A proline sat in the middle of this binding site, with a tyrosine beside it and charged side chains on either flank. It belonged to the target, a bacterial HicA family toxin from a type II toxin-antitoxin system, and the binder was an antibody Fv. All structures and binding effects here were predicted by computer, and none was measured.

Target: MPPRLPRDISGEDFVRLLRPYGFRLVRQHGSHIRLTAVIDGVERHVTVPRHSGLRVGTLSSIVQQVAGYLGVERDALIDELIG

Starting design: VH: QVQLVQSGAEVKKPGSSVKVSCKASGYTFSYAAVHWVRQAPGQGLEWIGYILALTGHTEYNQKFKDKATITADESTNTAYMELSSLRSEDTAVYYCARIKGDSGYWGQGTLVTVSS VL: DIQMTQSPSTLSASVGDRVTITCSASSSVNMLHWYQQKPGKAPKLLIYTVDKLQSGVPARFSGSGSGTEFTLTISSLQPDDFATYYCHQGDATPYTFGQGTKVEVK

Binder residues are marked heavy or light and numbered sequentially along each chain. Unmarked residues, such as that proline, P20, are the target's.

## Round 1: Heavy 50

The change was Y to H at heavy position 50, where tyrosine rested on P20 and hydrogen-bonded to the backbone of R19. Given histidine, the binder was predicted to bind about as well, so the starting sequence remained the working design. Histidine kept the P20 contact without the hydrogen bond, suggesting that the ring mattered more than the hydroxyl.

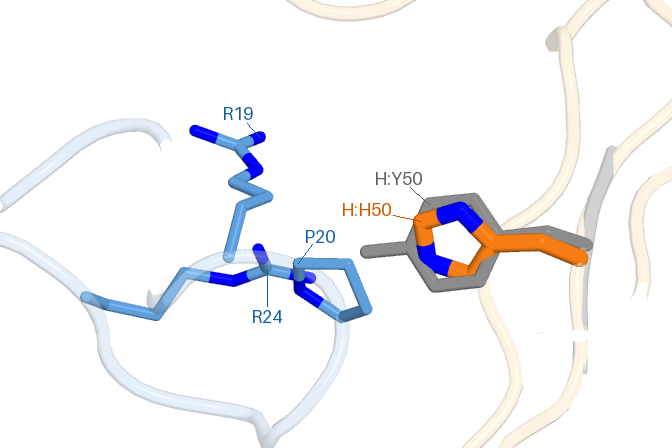
Heavy Y50 (gray) changed to H (orange), with target R19, P20 and R24 in blue. Each close-up shows one of several predicted models, with close polar atoms joined by dashes; the text counts only contacts that most of the models share.

## Round 2: Heavy 55

Next came T to L at heavy position 55, whose threonine only grazed L70. Against the working design, the predicted advantage went to the variant, and it was carried forward. Leucine settled against Y21 and L70, while heavy H57 traded its G22 contact for a hydrogen bond to the P20 backbone. The longer, nonpolar side chain probably covered this hydrophobic patch more fully.

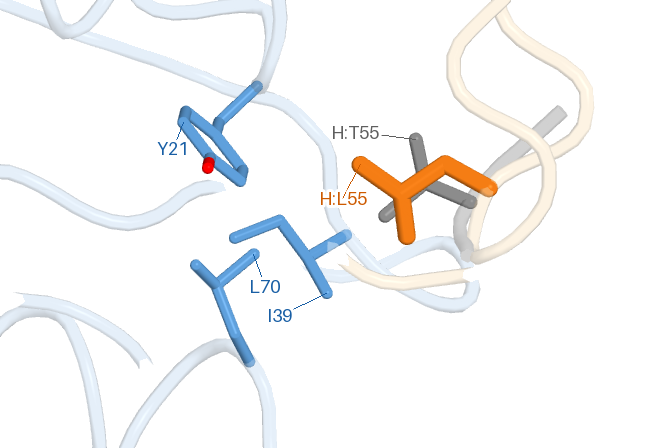
Heavy T55 changed to L, with target Y21, I39 and L70.

## Round 3: Heavy 102

D to K at heavy position 102 reversed a charge that brushed I82 and G83, the target's last residues. In modelled binding, the variant was on par with the working design, which stayed. Lysine lay against G83, but heavy K100 lost its packing against E80 and its hydrogen bond to the D79 backbone. Gain and loss may have cancelled.

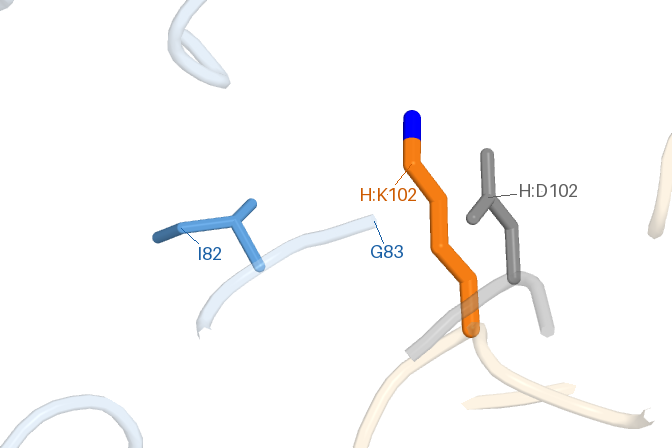
Heavy D102 changed to K, with target I82 and G83.

## Round 4: Light 91

D to N at light position 91 replaced an aspartate that lay against R16 and formed a salt bridge with it. With asparagine, the binder was expected to bind far worse. No reliable pose emerged, but asparagine is nearly the same shape without the charge, which pointed to the salt bridge as the likely loss.

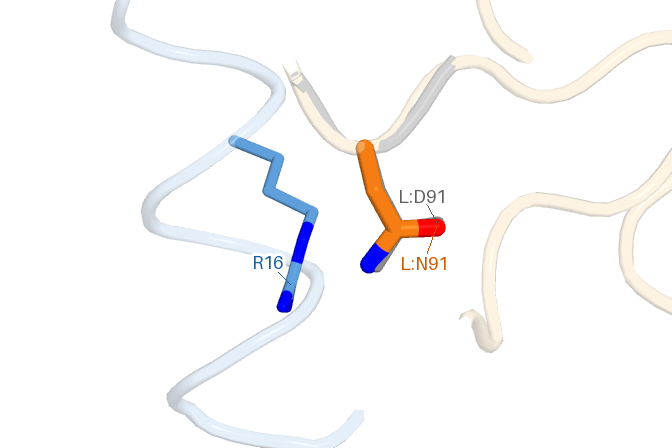
Light D91 changed to N, overlaid on the earlier design's pose beside target R16.

## Round 5: Light 90

G to Y at light position 90 added a ring where glycine had scarcely reached R16. The predicted comparison favored the variant, which became the working design. Tyrosine made only glancing contact with R16, L17 and P20. It may have filled spare room or steadied its loop, though such faint contacts did not explain the gain.

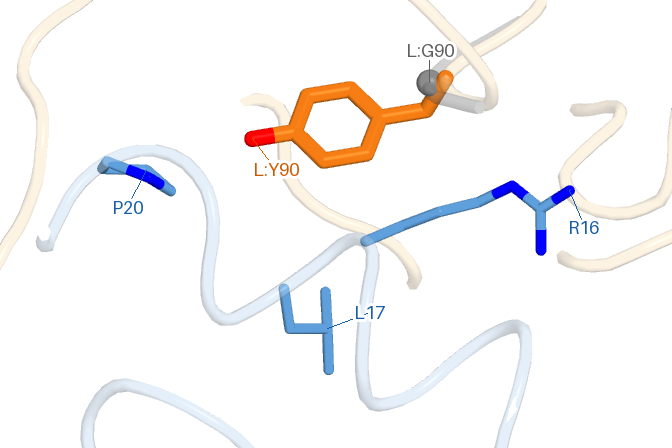
Light G90 changed to Y, with target R16, L17 and P20.

## Round 6: Heavy 98

R to E at heavy position 98 replaced an arginine salt-bridged to E80. In predicted binding, this made the binder far inferior to the working design. The variant could not be placed with confidence; presumably, setting one acid opposite another turned attraction into repulsion.

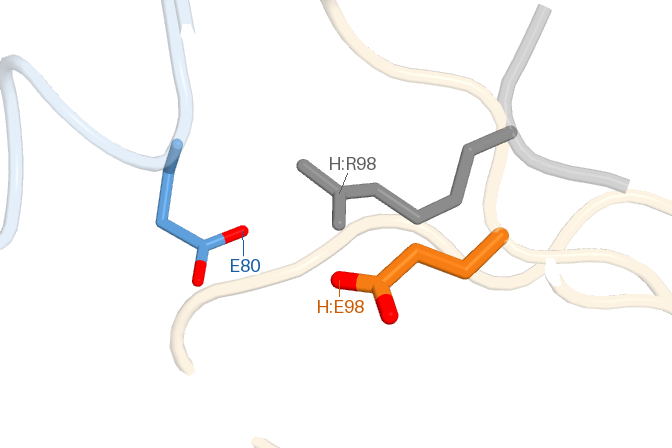
Heavy R98 changed to E, with target E80.

## Round 7: Light 90

Y to W at light position 90 enlarged the ring that skimmed R16, L17 and P20. Given tryptophan, the binder was predicted to bind worse, so tyrosine stayed. Tryptophan grazed only R16, and heavy E59 lost its packing against R19. The double ring may have been too bulky to sit as tyrosine had.

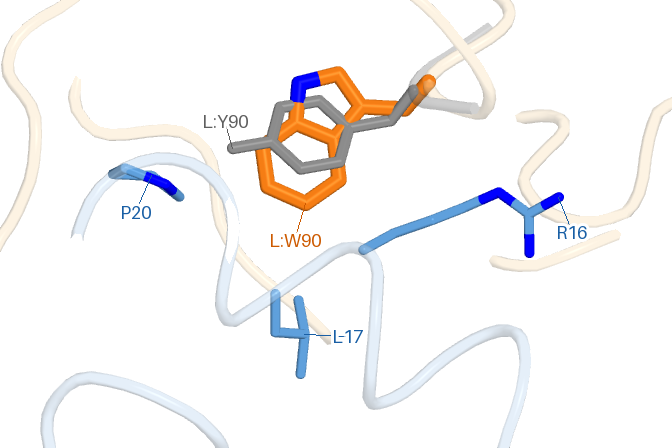
Light Y90 changed to W, with target R16, L17 and P20.

## Round 8: Heavy 50

Y to L at heavy position 50 swapped the ring resting on P20 for a branched side chain. The working design held a large predicted advantage, and the variant had no dependable pose. Proline stacks well against aromatic faces, which tyrosine and histidine both offer, so leucine probably lacked the necessary shape.

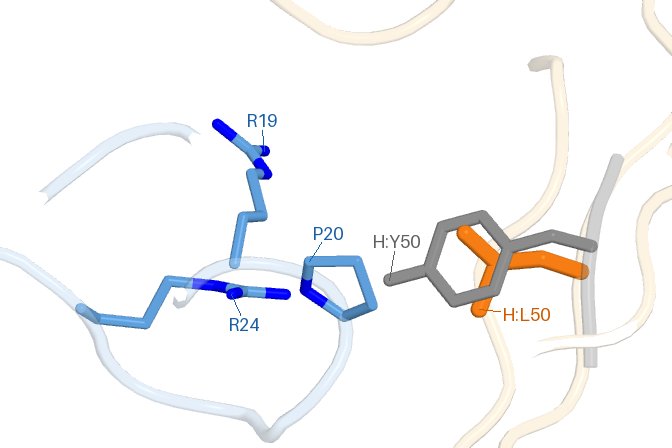
Heavy Y50 changed to L, with target R19, P20 and R24.

## Round 9: Heavy 50

Y to R at heavy position 50 again replaced the tyrosine on P20. Computed binding fell far below that of the working design, and no trustworthy arrangement was found. Besides removing the aromatic ring, arginine may have brought positive charge too near R19 and R24.

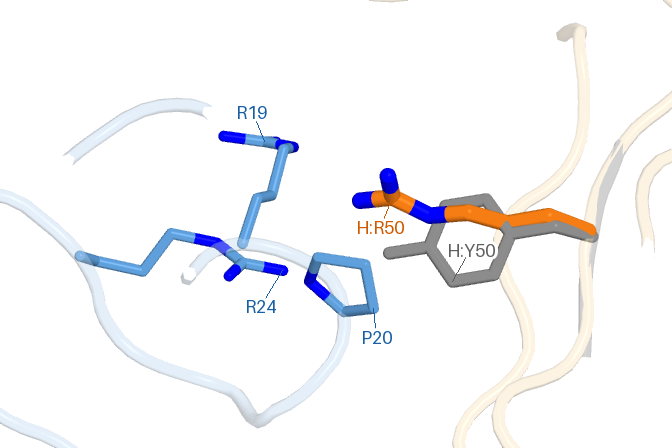
Heavy Y50 changed to R, overlaid on the earlier design's pose with target R19, P20 and R24.

## Round 10: Heavy 102

D to K at heavy position 102 came up again, now with light Y90 present and the aspartate grazing only I82. With lysine, the binder was predicted to bind better, and the change was kept.

Lysine merely brushed I82 and G83, but heavy K100 gained a salt bridge to E80. Removing a nearby acid may have freed heavy K100 to pair with the target. The same change had tied in round 3, so its value apparently depended on the surrounding design.

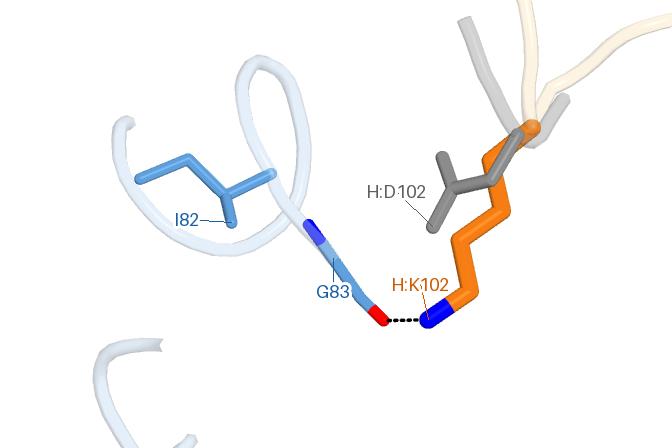
Heavy D102 changed to K, with target I82 and G83.

## Round 11: Heavy 59

E to Y at heavy position 59 replaced a glutamate that formed salt bridges with both R19 and R24. The predicted advantage lay heavily with the working design. The variant's pose was uncertain, but a neutral ring presumably could not stand in for an acid between two arginines.

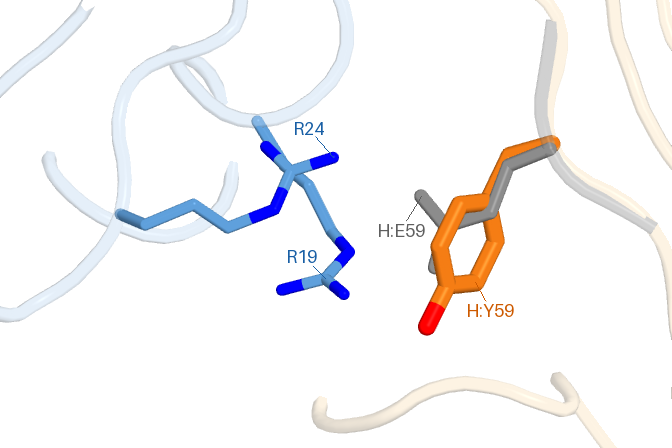
Heavy E59 changed to Y, overlaid on the earlier design's pose with target R19 and R24.

## Round 12: Light 90

Y to I at light position 90 removed a ring that by then lightly touched R16 and P20. In modelled binding, the variant was far inferior. Isoleucine grazed R16 alone, light T93 lost its packing against R19, and heavy K100 lost its packing and salt bridge with E80, although heavy Y27 and heavy T28 gained contacts there. Like glycine and tryptophan, isoleucine missed P20, hinting that tyrosine's particular reach helped seat the interface.

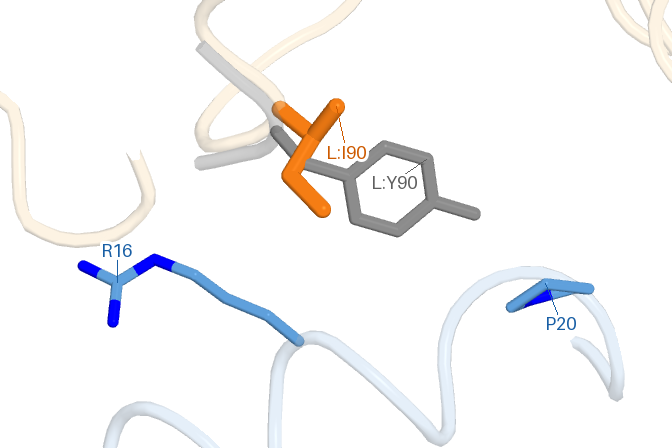
Light Y90 changed to I, with target R16 and P20.

## Round 13: Heavy 32

A to K at heavy position 32 lengthened a small side chain tucked against E80. Given lysine, the binder was expected to bind far worse, and no convincing pose was obtained. Positive charge might seem to suit E80, but heavy R98 and heavy K100 already paired with it, and there was probably little room left.

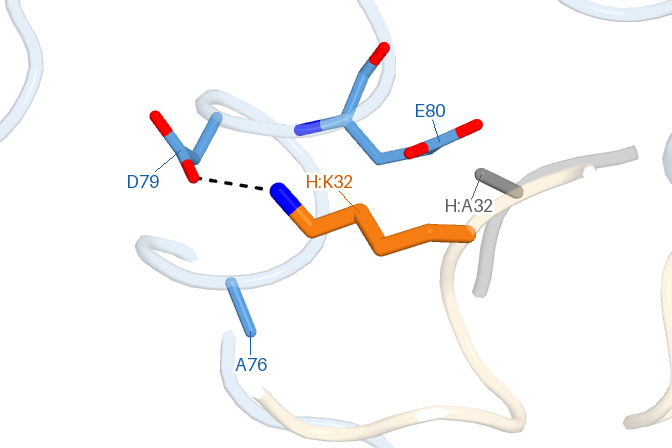
Heavy A32 changed to K, with target A76, D79 and E80.

## Round 14: Heavy 52

L to I at heavy position 52 moved a branch in a side chain nestled against P20 and Y21. The prediction favored the working design by a wide margin. Isoleucine kept both contacts, but heavy A33 lost P20, heavy L54 lost L70, and heavy H57 exchanged its hydrogen bond to P20 for simple packing. Branching nearer the backbone likely nudged these neighbors out of place.

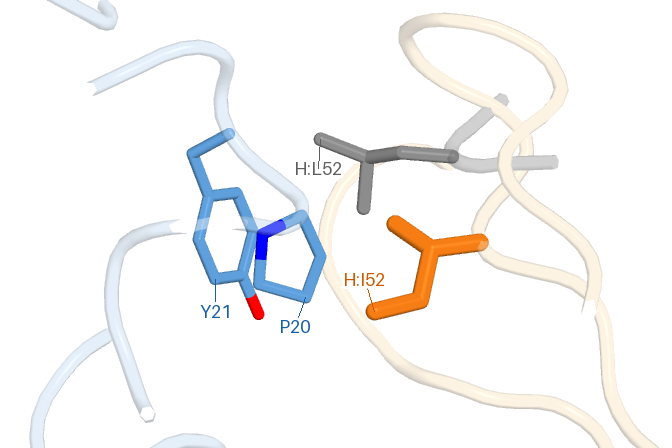
Heavy L52 changed to I, with target P20 and Y21.

## Round 15: Heavy 54

L to Y at heavy position 54 replaced a leucine lying across L70 and V72. This left the binder far behind the working design in predicted binding. Tyrosine met Y21 and L70, and the binder adopted a different pose, perhaps because the larger ring did not fit the original one.

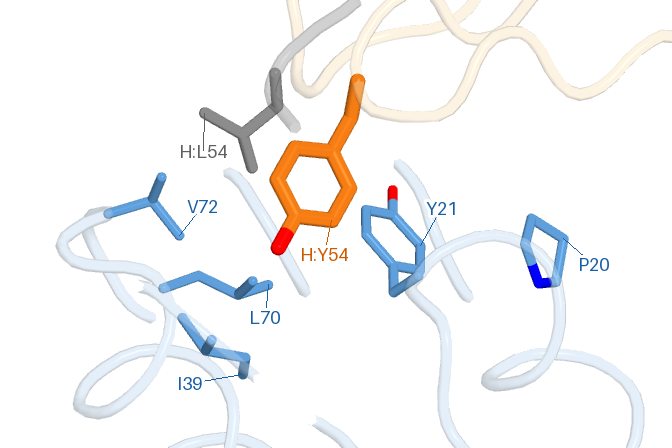
Heavy L54 changed to Y, with target P20, Y21, I39, L70 and V72.

## Round 16: Heavy 50

Y to M at heavy position 50 put a flexible chain in place of the ring against P20. With methionine, the binder was predicted to bind far worse. It still touched P20, but heavy A33 and heavy L52 no longer packed there, and heavy H57 traded its hydrogen bond for packing. New hydrogen bonds from heavy K100 to the L81 backbone and from light T93 to R19 apparently did not compensate. Again, a flat ring seemed to matter.

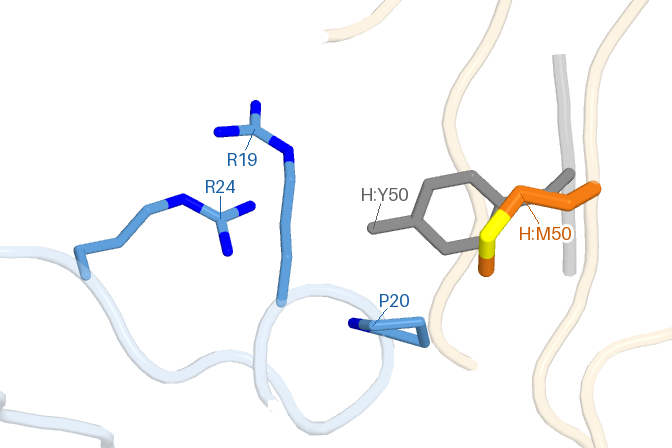
Heavy Y50 changed to M, with target R19, P20 and R24.

## Round 17: Light 91

D to Y at light position 91 replaced the aspartate salt-bridged to R16. The computed advantage went strongly to the working design. Tyrosine lay against R16 and hydrogen-bonded to it, while heavy Y27 and heavy H57 gained packing and heavy K100 lost its salt bridge to E80. As with asparagine, a neutral partner seemed insufficient for R16.

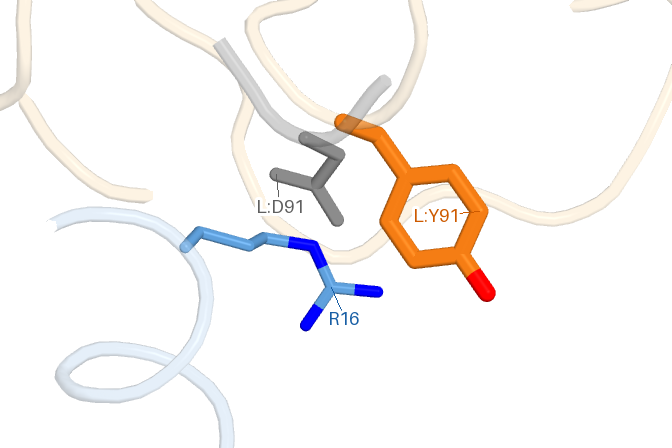
Light D91 changed to Y, with target R16.

## Round 18: Light 31

M to Y at light position 31 replaced a methionine stretched along D13, R16 and L17. In predicted binding, the variant was far inferior and was set aside. With no reliable pose, the cause stayed unclear, though a rigid ring may have been unable to follow the helix surface as methionine did.

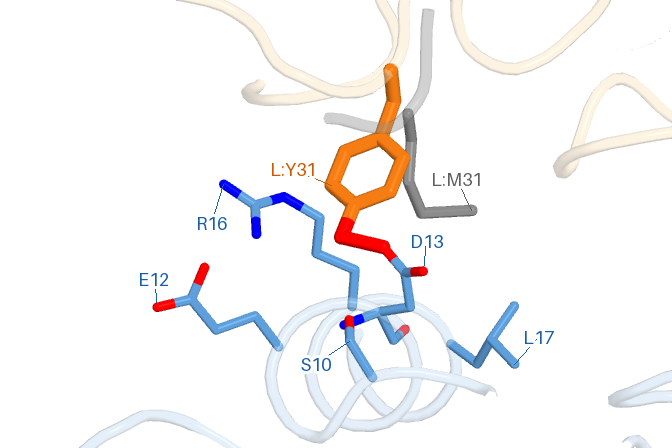
Light M31 changed to Y, with target S10, E12, D13, R16 and L17.

## The design and the site

The best design overall was the one from round 10, carrying T to L at heavy position 55, G to Y at light position 90 and D to K at heavy position 102. It was predicted to bind far better than the start, with a confidently modelled interface.

Final design: VH: QVQLVQSGAEVKKPGSSVKVSCKASGYTFSYAAVHWVRQAPGQGLEWIGYILALLGHTEYNQKFKDKATITADESTNTAYMELSSLRSEDTAVYYCARIKGKSGYWGQGTLVTVSS VL: DIQMTQSPSTLSASVGDRVTITCSASSSVNMLHWYQQKPGKAPKLLIYTVDKLQSGVPARFSGSGSGTEFTLTISSLQPDDFATYYCHQYDATPYTFGQGTKVEVK

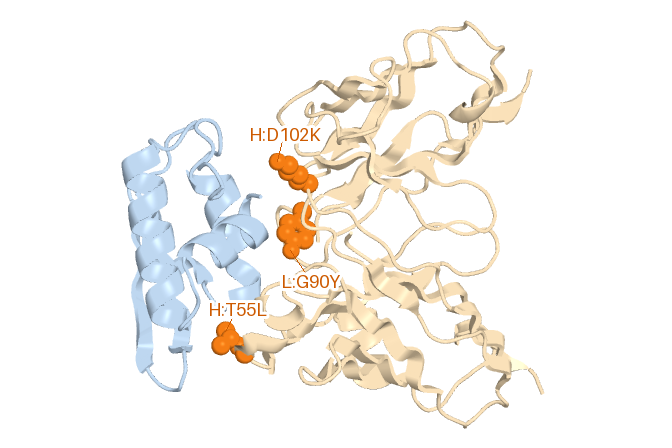
The whole final complex, with the target pale blue, the binder pale orange and side chains that differ from the start as orange spheres.

At the center of this site, the predictions favored a close-fitting, largely nonpolar cover for P20, Y21, L70 and V72. That meant an aromatic ring at heavy 50 and leucines at heavy 52, 54 and 55. Around it they favored complementary charges: acids at light 91 for R16 and at heavy 59 for R19 and R24, and bases at heavy 98 and 100 for E80, though heavy 100 itself was never varied. Tyrosine was the preferred residue at light 90, and lysine at heavy 102 helped once that tyrosine was present.

The predictions argued against neutralizing or reversing the paired charges, adding bulk at heavy 32, heavy 54 or light 31, and treating hydrophobic residues as interchangeable. Beside this proline, even moving one methyl group carried a large predicted cost.